The target is the chemotaxis protein CheW from Cyanophyceae: MLMLLFHVGDNLYALDSSQVVEVIAMVALRKIYHVPEYVAGFFNYHGTIVPVIDLCNLIGGITCRPRFSTRIVMVNYTAEDGRQTRLGLMAERVTETLTRPDIDSKNAPVASNVSYLGEMFMDELGIIQLIHWEHLITEAQHASLLAGGSIETNGARSN

The starting design is a 64-residue minibinder: SITWEDVEKKLGKERAEKYKGLFRFIKKISKNSKEARNEATKLFAIELPELTEEEIKEIFKLFD

Folding the sequences together gives this model.
Amino acid sequence: MLMLLFHVGDNLYALDSSQVVEVIAMVALRKIYHVPEYVAGFFNYHGTIVPVIDLCNLIGGITCRPRFSTRIVMVNYTAEDGRQTRLGLMAERVTETLTRPDIDSKNAPVASNVSYLGEMFMDELGIIQLIHWEHLITEAQHASLLAGGSIETNGARSN
Amino acid sequence: SITWEDVEKKLGKERAEKYKGLFRFIKKISKNSKEARNEATKLFAIELPELTEEEIKEIFKLFD
């Protein structure tokens, strides 16, 4: 698997690059207040509003620092219903890739109670943990799944 | 009240489909905050000038 490496504090993480469109430098984001803190903001990406998730905040509880190597990883997210949307993942020290044919995100055992944390593995760079970024969005969509028949109702109900 | 078909008529089917997931996402993360919903409404009104803020508020009611 080809992976993109990033950091949260002193810890090294990897994400599957197969859905990565590109890695861009930090841009000005429009903040929406009163949403979860890991929502870094929104910006106009090639004519479409795209949300940005702060992986440092989500995983480590601290906002990404505005350093040269802090980047936005643009991914194509495929929802459970097959819809595709564009998403930005903000992370620190996004400068390296790693190819590990022996690591497969589909077969990796979940190492924790958090659905987006995956397999830990040893590398010459140290201990690396795989992130299932697709589960970040699934977790945010749990309420739509718990609503049960919302697909059938057209969402005419308030609240 | 607006339907998703009304949105498709105003934006075109392809463009409406691109934004459908974003409307759902924003409603989900803002469901307990009227202020967050109002901010998102203003954002969408800028990006989708075919829609009014009032129509966008109604669109959010279609999800969840």
């Amino acid at each position: 698997m080809l992976m993109l490496l990033f950091h949260v504090g002193d810890n090294l993480y990897a994400l599957d690059s197969s859905q990565v469109v590109e890695v861009i430098a930090m841009v000005a984001l429009r903040k929406i207040y009163h949403v979860p803190e890991y929502v870094a903001g929104f910006f106009n990406y090639h004519g479409t509003i795209v949300p940005v998730i702060d992986l440092c905040n989500l995983i480590g509880g601290i906002t990404c620092r505005p350093r040269f190597s802090t980047r936005i990883v643009m991914v194509n997210y495929t929802a459970e219903d097959g819809r595709q949307t564009r998403l930005g993942l903000m992370a620190e020290r996004v400068t390296e890739t790693l190819t590990r044919p022996d690591i497969d995100s589909k077969n990796a055992p979940v190492a924790s109670n958090v659905s987006y944390l995956g397999e830990m593995f040893m590398d010459e760079l140290g201990i690396i943990q795989l992130i299932h970024w697709e589960h970040l969005i699934t977790e945010a969509q749990h309420a739509s799944l718990l609503a049960g028949g919302s697909i059938e109702t057209n969402g005419a109900r308030s609240n | 009240s607006i339907t998703w078909e009304d949105v498709e008529k105003k934006l075109g089917k392809e463009r409406a489909e691109k934004y459908k997931g974003l409307f759902r996402f924003i409603k989900k993360i803002s469901k307990n905050s009227k202020e967050a919903r109002n901010e998102a409404t203003k954002l969408f009104a800028i990006e989708l000038p075919e829609l009014t803020e009032e129509e966008i508020k109604e669109i959010f009611k279609l999800f969840d």

The site is a largely hydrophobic surface formed by the target's strand residues F42, I49, V50, P51, I53 and L87. It is bordered by target loops carrying R30, I32, H34 and V39, and by a helix carrying I137, Q141 and L145. All structures and binding outcomes here are computer predictions, not measurements.

Each candidate mutates the baseline, the best binder so far. At first that is the starting design, which cannot be placed reliably on the target.

We begin with F to V at position 25, in the binder's second helix, and E to F at position 39, in its third. Neither old residue has contacts we can trust. Do these mutations undermine the baseline's predicted binding? Yes, they undermine it. The placement stays uncertain, so contacts cannot tell us which mutation is responsible.

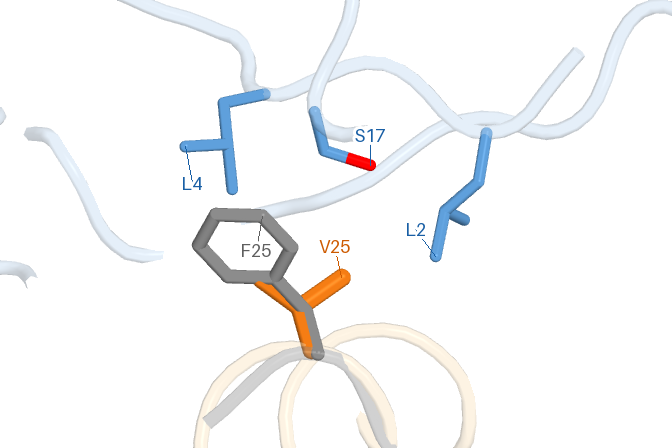
F to V at position 25 near target L2, L4 and S17, with the old binder laid onto the new pose (old side chain gray, new one orange, target residues blue). These views use one predicted model apiece and draw its polar contacts as dashes; some don't hold up in repeat predictions, and the text doesn't count them.

Now take F to L at position 25 alone, trading the aromatic ring for a smaller hydrocarbon. True or false: this candidate would outperform the baseline. False, it is predicted to underperform. Again there is no dependable pose, though the result suggests that the ring's size or flatness matters.

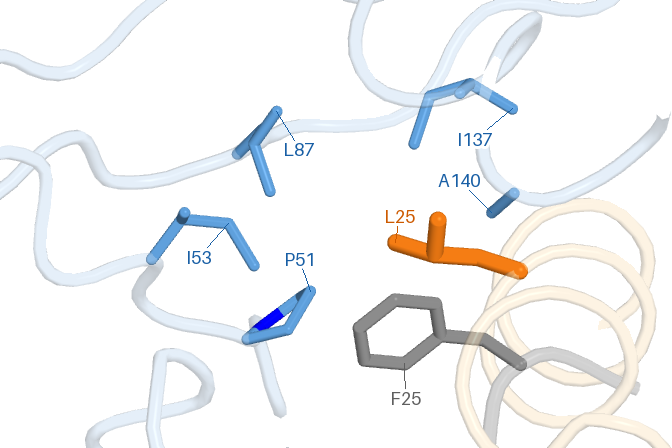
F to L at position 25, with target P51, I53, L87, I137 and A140.

E to N at position 35 and E to G at position 39 remove two negative charges, their partners unknown, from the third helix. Tell me whether this affects binding. It seems to: predicted binding weakens. Glycine tends to destabilize helices, but with two mutations and no reliable placement, the cause remains open.

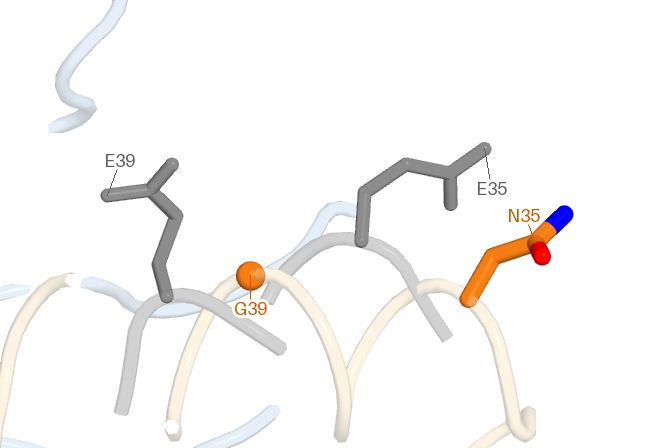
E to N at position 35 and E to G at position 39, with the old binder laid onto the new pose and no target residue near enough to draw.

K to E at position 28 reverses a charge on the second helix, where the lysine's contacts are unknown. Does it undermine the baseline? No, it builds on it: predicted binding improves. The binder now has an interpretable pose, with E28 just grazing target Q141. So faint a contact explains little, and losing the lysine may matter as much. E28 is carried forward.

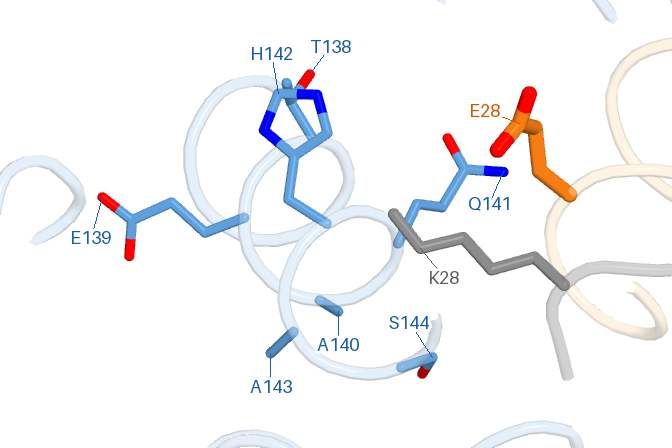
K to E at position 28, beside the target stretch from T138 to S144.

Next door, binder I29 rests against target V35 and V39. True or false: I to T at position 29 would outperform the baseline. False, it is predicted to fall far short, and the pose becomes uncertain. Threonine is smaller and carries a hydroxyl, which probably suits those valines poorly.

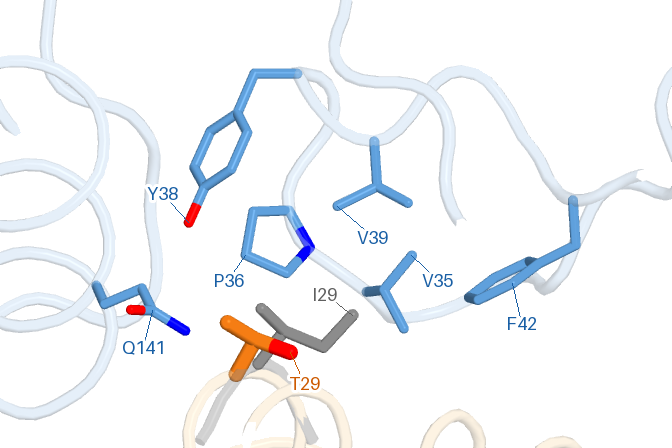
I to T at position 29, laid onto the earlier design's pose, with target V35, P36, Y38, V39 and F42.

The binder's loop residue N32 hydrogen-bonds to the backbone of target S144, and its E47, in the third helix, lies against target I49. Tell me whether N to W at position 32, with E to W at position 47, affects binding. It seems to: predicted binding weakens sharply. No trustworthy pose remains. Crowding or a lost hydrogen bond could explain it, but neither tryptophan is tested alone.

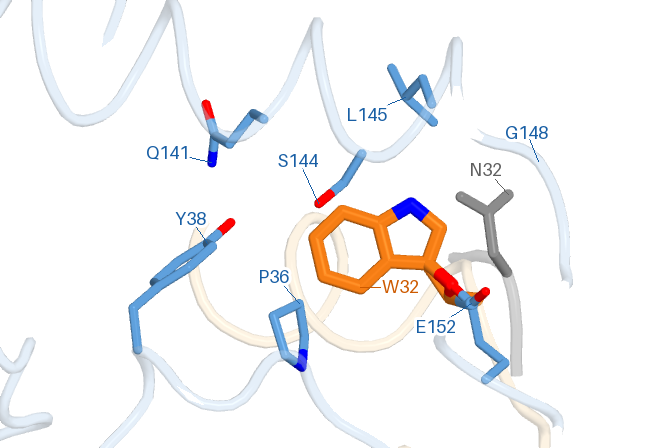
N to W at position 32, with target P36, Y38, Q141, S144 and L145.

Consider K to R at position 20 with I to E at position 46. The lysine, in the second helix, sits near the like charge of target R83; the isoleucine, in the third, brushes target R30. Does this pair undermine what the baseline does well? No, it builds on it, with a large predicted gain. Binder R20 now lies against target R83 despite their shared charge, and binder E46 forms a salt bridge with target R30. That charge pairing is a plausible reason, though it is not isolated. Both mutations join the baseline.

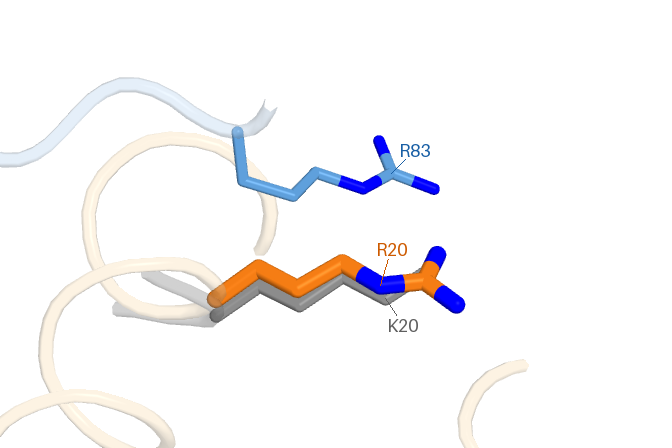
K to R at position 20, with target R83.

Binder I26, in the second helix, leans on target F42. True or false: I to S at position 26 would outperform the baseline. False, here it is predicted to underperform badly. Serine scarcely reaches target F42, which binder I29 now contacts. Meanwhile binder G21, L22 and F25 lose their respective contacts with target T85, I49 and L87, suggesting that the helix sits less snugly.

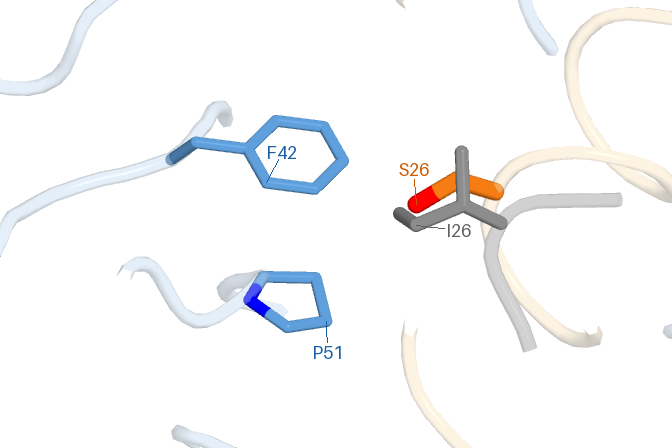
I to S at position 26, with target F42 and P51.

Binder E28 only skims target Q141 and L145, and binder A40, in the third helix, hardly reaches target I32. Tell me whether E to N at position 28, with A to I at position 40, affects binding. It seems to: predicted binding improves. N28 settles against target L145 and I40 against target I32. Binder F25 also gains target I137, while binder I29 leaves target V35. Closer packing at either position could account for the gain, and both mutations are kept.

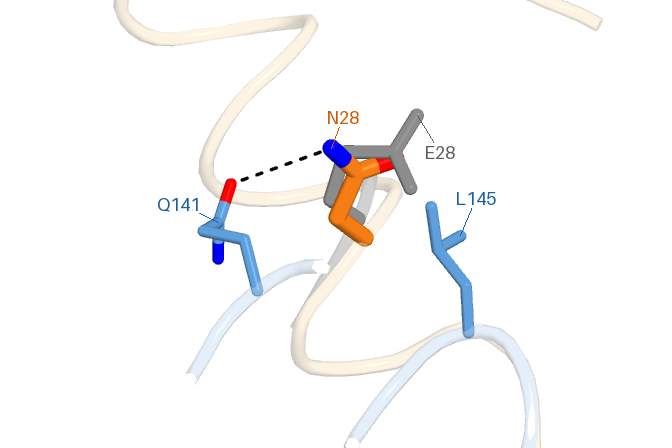
E to N at position 28, with target Q141 and L145.

R to G at position 20 removes the side chain lying against target R83. Does that undermine the baseline? No, its predicted binding keeps pace. Glycine makes no lasting contact, binder E17 loses its salt bridge to target R83, and binder Y19 loses contacts with target T48 and I49. New packing by binder W4, F25 and L48 may compensate, as may reduced repulsion. The arginine looks dispensable, but the baseline retains it.

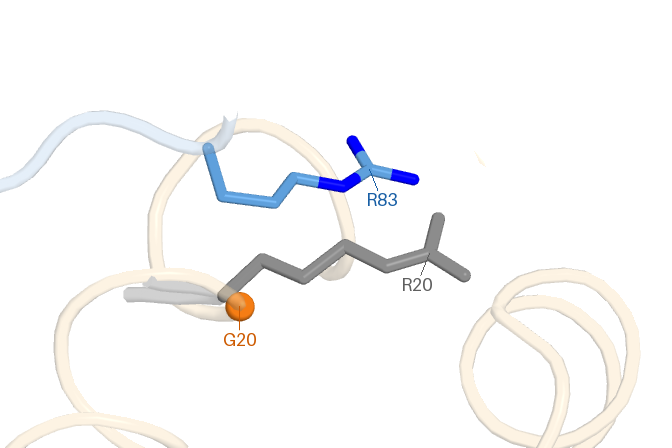
R to G at position 20, with target R83.

In the second helix, the backbone of binder G21 hydrogen-bonds to target T85, while binder I40 touches target I32. True or false: G to H at position 21, with I to L at position 40, would outperform the baseline. False, it is expected to underperform. H21 meets target R83 and T85, and L40 meets target I32 and F42. However, the hydrogen bond goes, binder F25 loses target Y77 and L87, and binder Y19 no longer rests on target I49. Those losses may outweigh the gains, whichever mutation causes them.

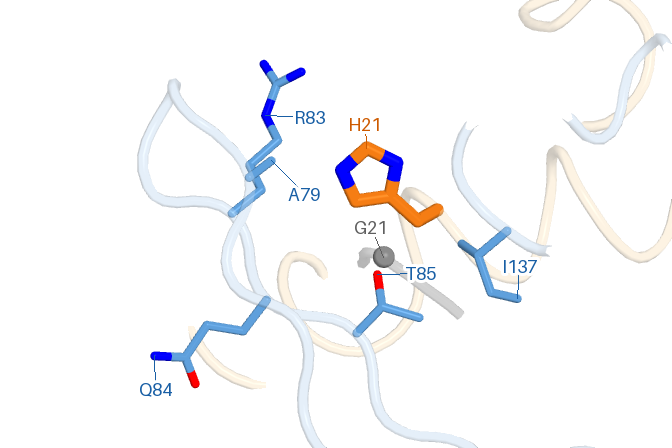
G to H at position 21, with target A79, R83, Q84, T85 and I137.

Binder S33, in the loop between the second and third helices, nestles against target H34. Tell me whether S to R at position 33 affects binding. It seems to: modelled binding weakens greatly. The arginine hydrogen-bonds to the backbone of target H34, so the contacts do not explain the drop. Perhaps this loop needs a small residue.

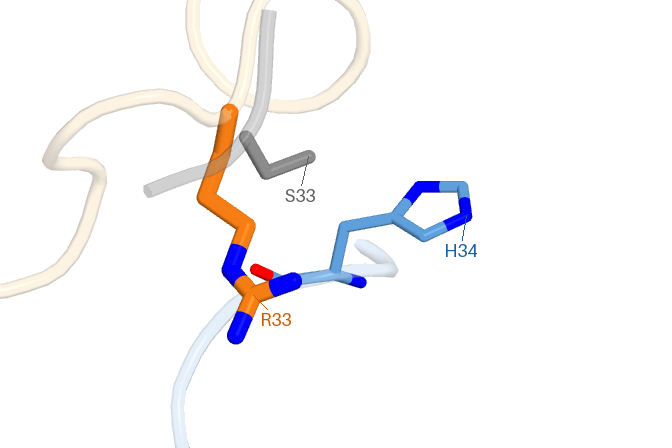
S to R at position 33, with target H34.

Binder F25 is surrounded by target P51, I53, Y77, L87, I137 and Q141, and binder I40 still touches target I32. Does F to Y at position 25, with I to A at position 40, undermine the baseline? Yes, it undermines predicted binding severely, and the binder can no longer be placed reliably. Burying a hydroxyl in a mostly nonpolar pocket may be costly, and alanine probably gives up packing; the two effects cannot be separated.

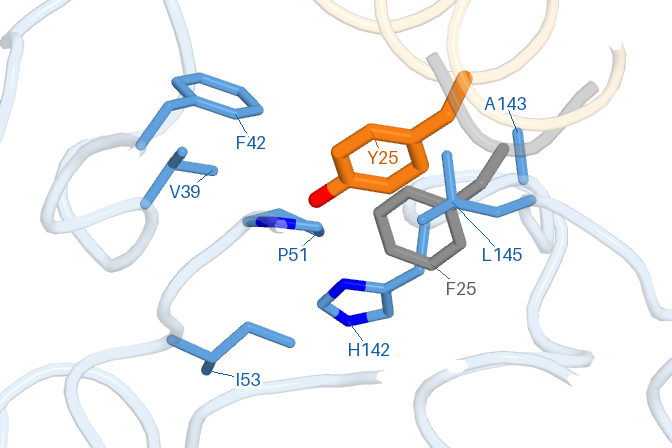
F to Y at position 25, with target V39, F42, P51, I53 and L145.

I to S at position 26 comes up again, now on the baseline carrying N28 and I40. The isoleucine still leans on target F42. True or false: this candidate would outperform the baseline. True, it is predicted to outperform it, and S26 is carried forward. As before, serine only brushes target F42, binder I29 takes up that contact, and binder G21 loses its hydrogen bond. Binder Y19 and L22 lose packing against target I49, but this time L22 gains target V50 and binder F25 keeps target L87. The reversal presumably depends on N28, I40 or both. Since I40 also reaches target F42 in this design, it may make bulk at position 26 unnecessary.

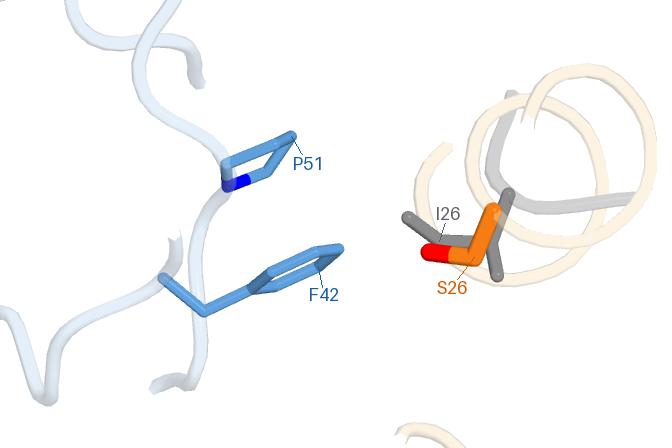
I to S at position 26, beside target F42 and P51.

In the second helix, binder L22 touches target V50 and T85, while binder S30 has no steady partner. Tell me whether L to F at position 22, with S to M at position 30, affects binding. It seems to: predicted binding weakens sharply. F22 spreads onto target T48, P51 and R86 as well, while M30 finds no partner. The binder's loop contacts rearrange, and target R30 trades its salt bridge with binder E39 for one with E46. The ring may wedge the helix out of position, though methionine could also contribute.

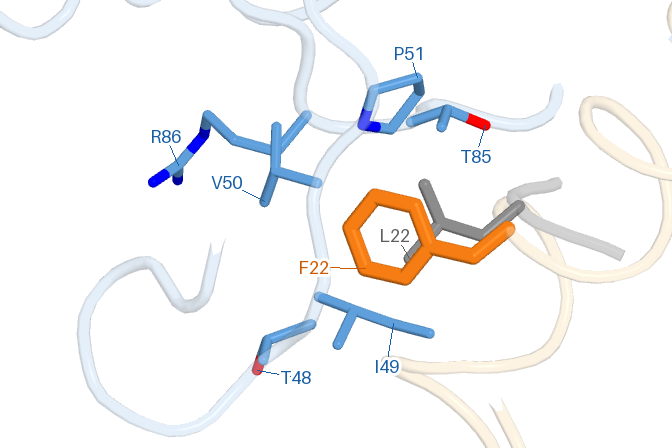
L to F at position 22, with target T48, I49, V50, P51, T85 and R86.

Take S to G at position 1 with E to A at position 47. The terminal serine makes no lasting contact, whereas the glutamate hydrogen-bonds to target N44 and rests on target I49. Do these mutations undermine the baseline? No, the candidate keeps pace in the prediction, and the baseline stands. A47 still touches target I49, although binder F44 no longer does. The lost hydrogen bond apparently matters little, perhaps because water can replace it.

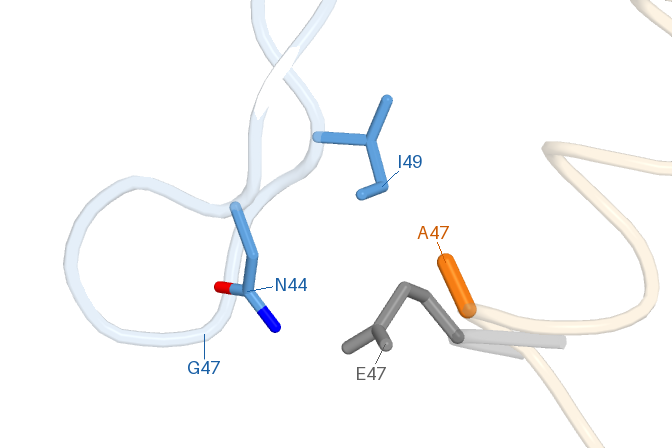
E to A at position 47, with target N44, G47 and I49.

Binder I40 fits against target I32 and F42. True or false: I to F at position 40 would outperform the baseline. False, it is predicted to do far worse. The ring touches target I32 and V35, and the pose shifts. Binder L22 moves from target V50 and T85 to I49, and binder F25 loses target Q141, though binder E46 regains target R30. Phenylalanine is probably too bulky for this spot.

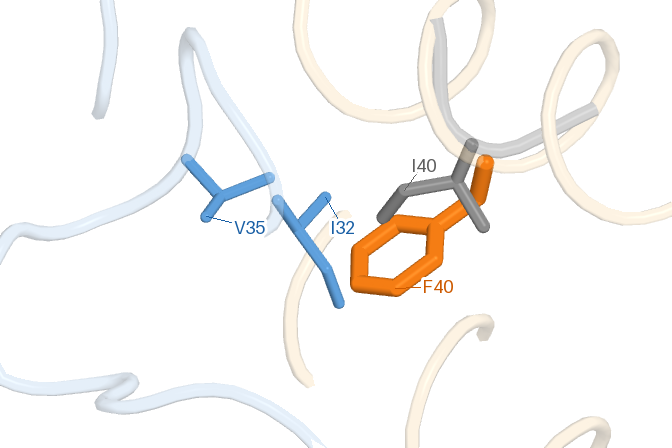
I to F at position 40, with target I32 and V35 and the old binder laid onto the new pose.

The best design overall differs from the start by R20, S26, N28, I40 and E46. It has a confidently modelled interface and is predicted to bind far better.

Its sequence is: SITWEDVEKKLGKERAEKYRGLFRFSKNISKNSKEARNEITKLFAEELPELTEEEIKEIFKLFD

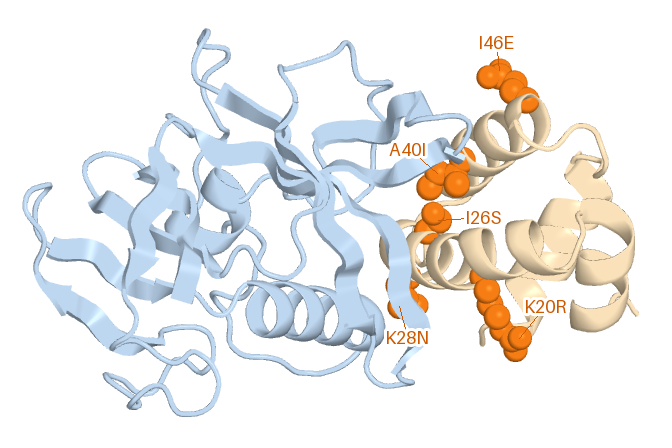
The whole final complex, with the target pale blue, the binder pale orange and side chains that differ from the start as orange spheres.

So what does this target want? The predictions favor a closely fitted hydrophobic core on the binder's second and third helices: phenylalanine at 25 against target P51, I53, L87 and I137, isoleucine at 29 against target V39 and F42, and isoleucine at 40, alongside L43, against target I32 and F42. Leucine at 22 covers target V50 and T85. Serine at 26 is favored only in the background containing N28 and I40.

Around that core, the favored design offers polar partners: binder N28 for target Q141, E17 for target R83, R24 for target D81, and an acid for target R30. Binder E46 first fills that last role, but E39 holds the final salt bridge. The long side chains at binder positions 20 and 47 appear optional.

The predictions argue against a smaller side chain at 25, threonine at 29, arginine at 33 and phenylalanine at 40. Less certainly, because the mutations come in pairs, they disfavor tyrosine at 25 and large rings at 21, 22, 32 or 47. Throughout, they favor side chains that fit together over those that simply touch more of the target.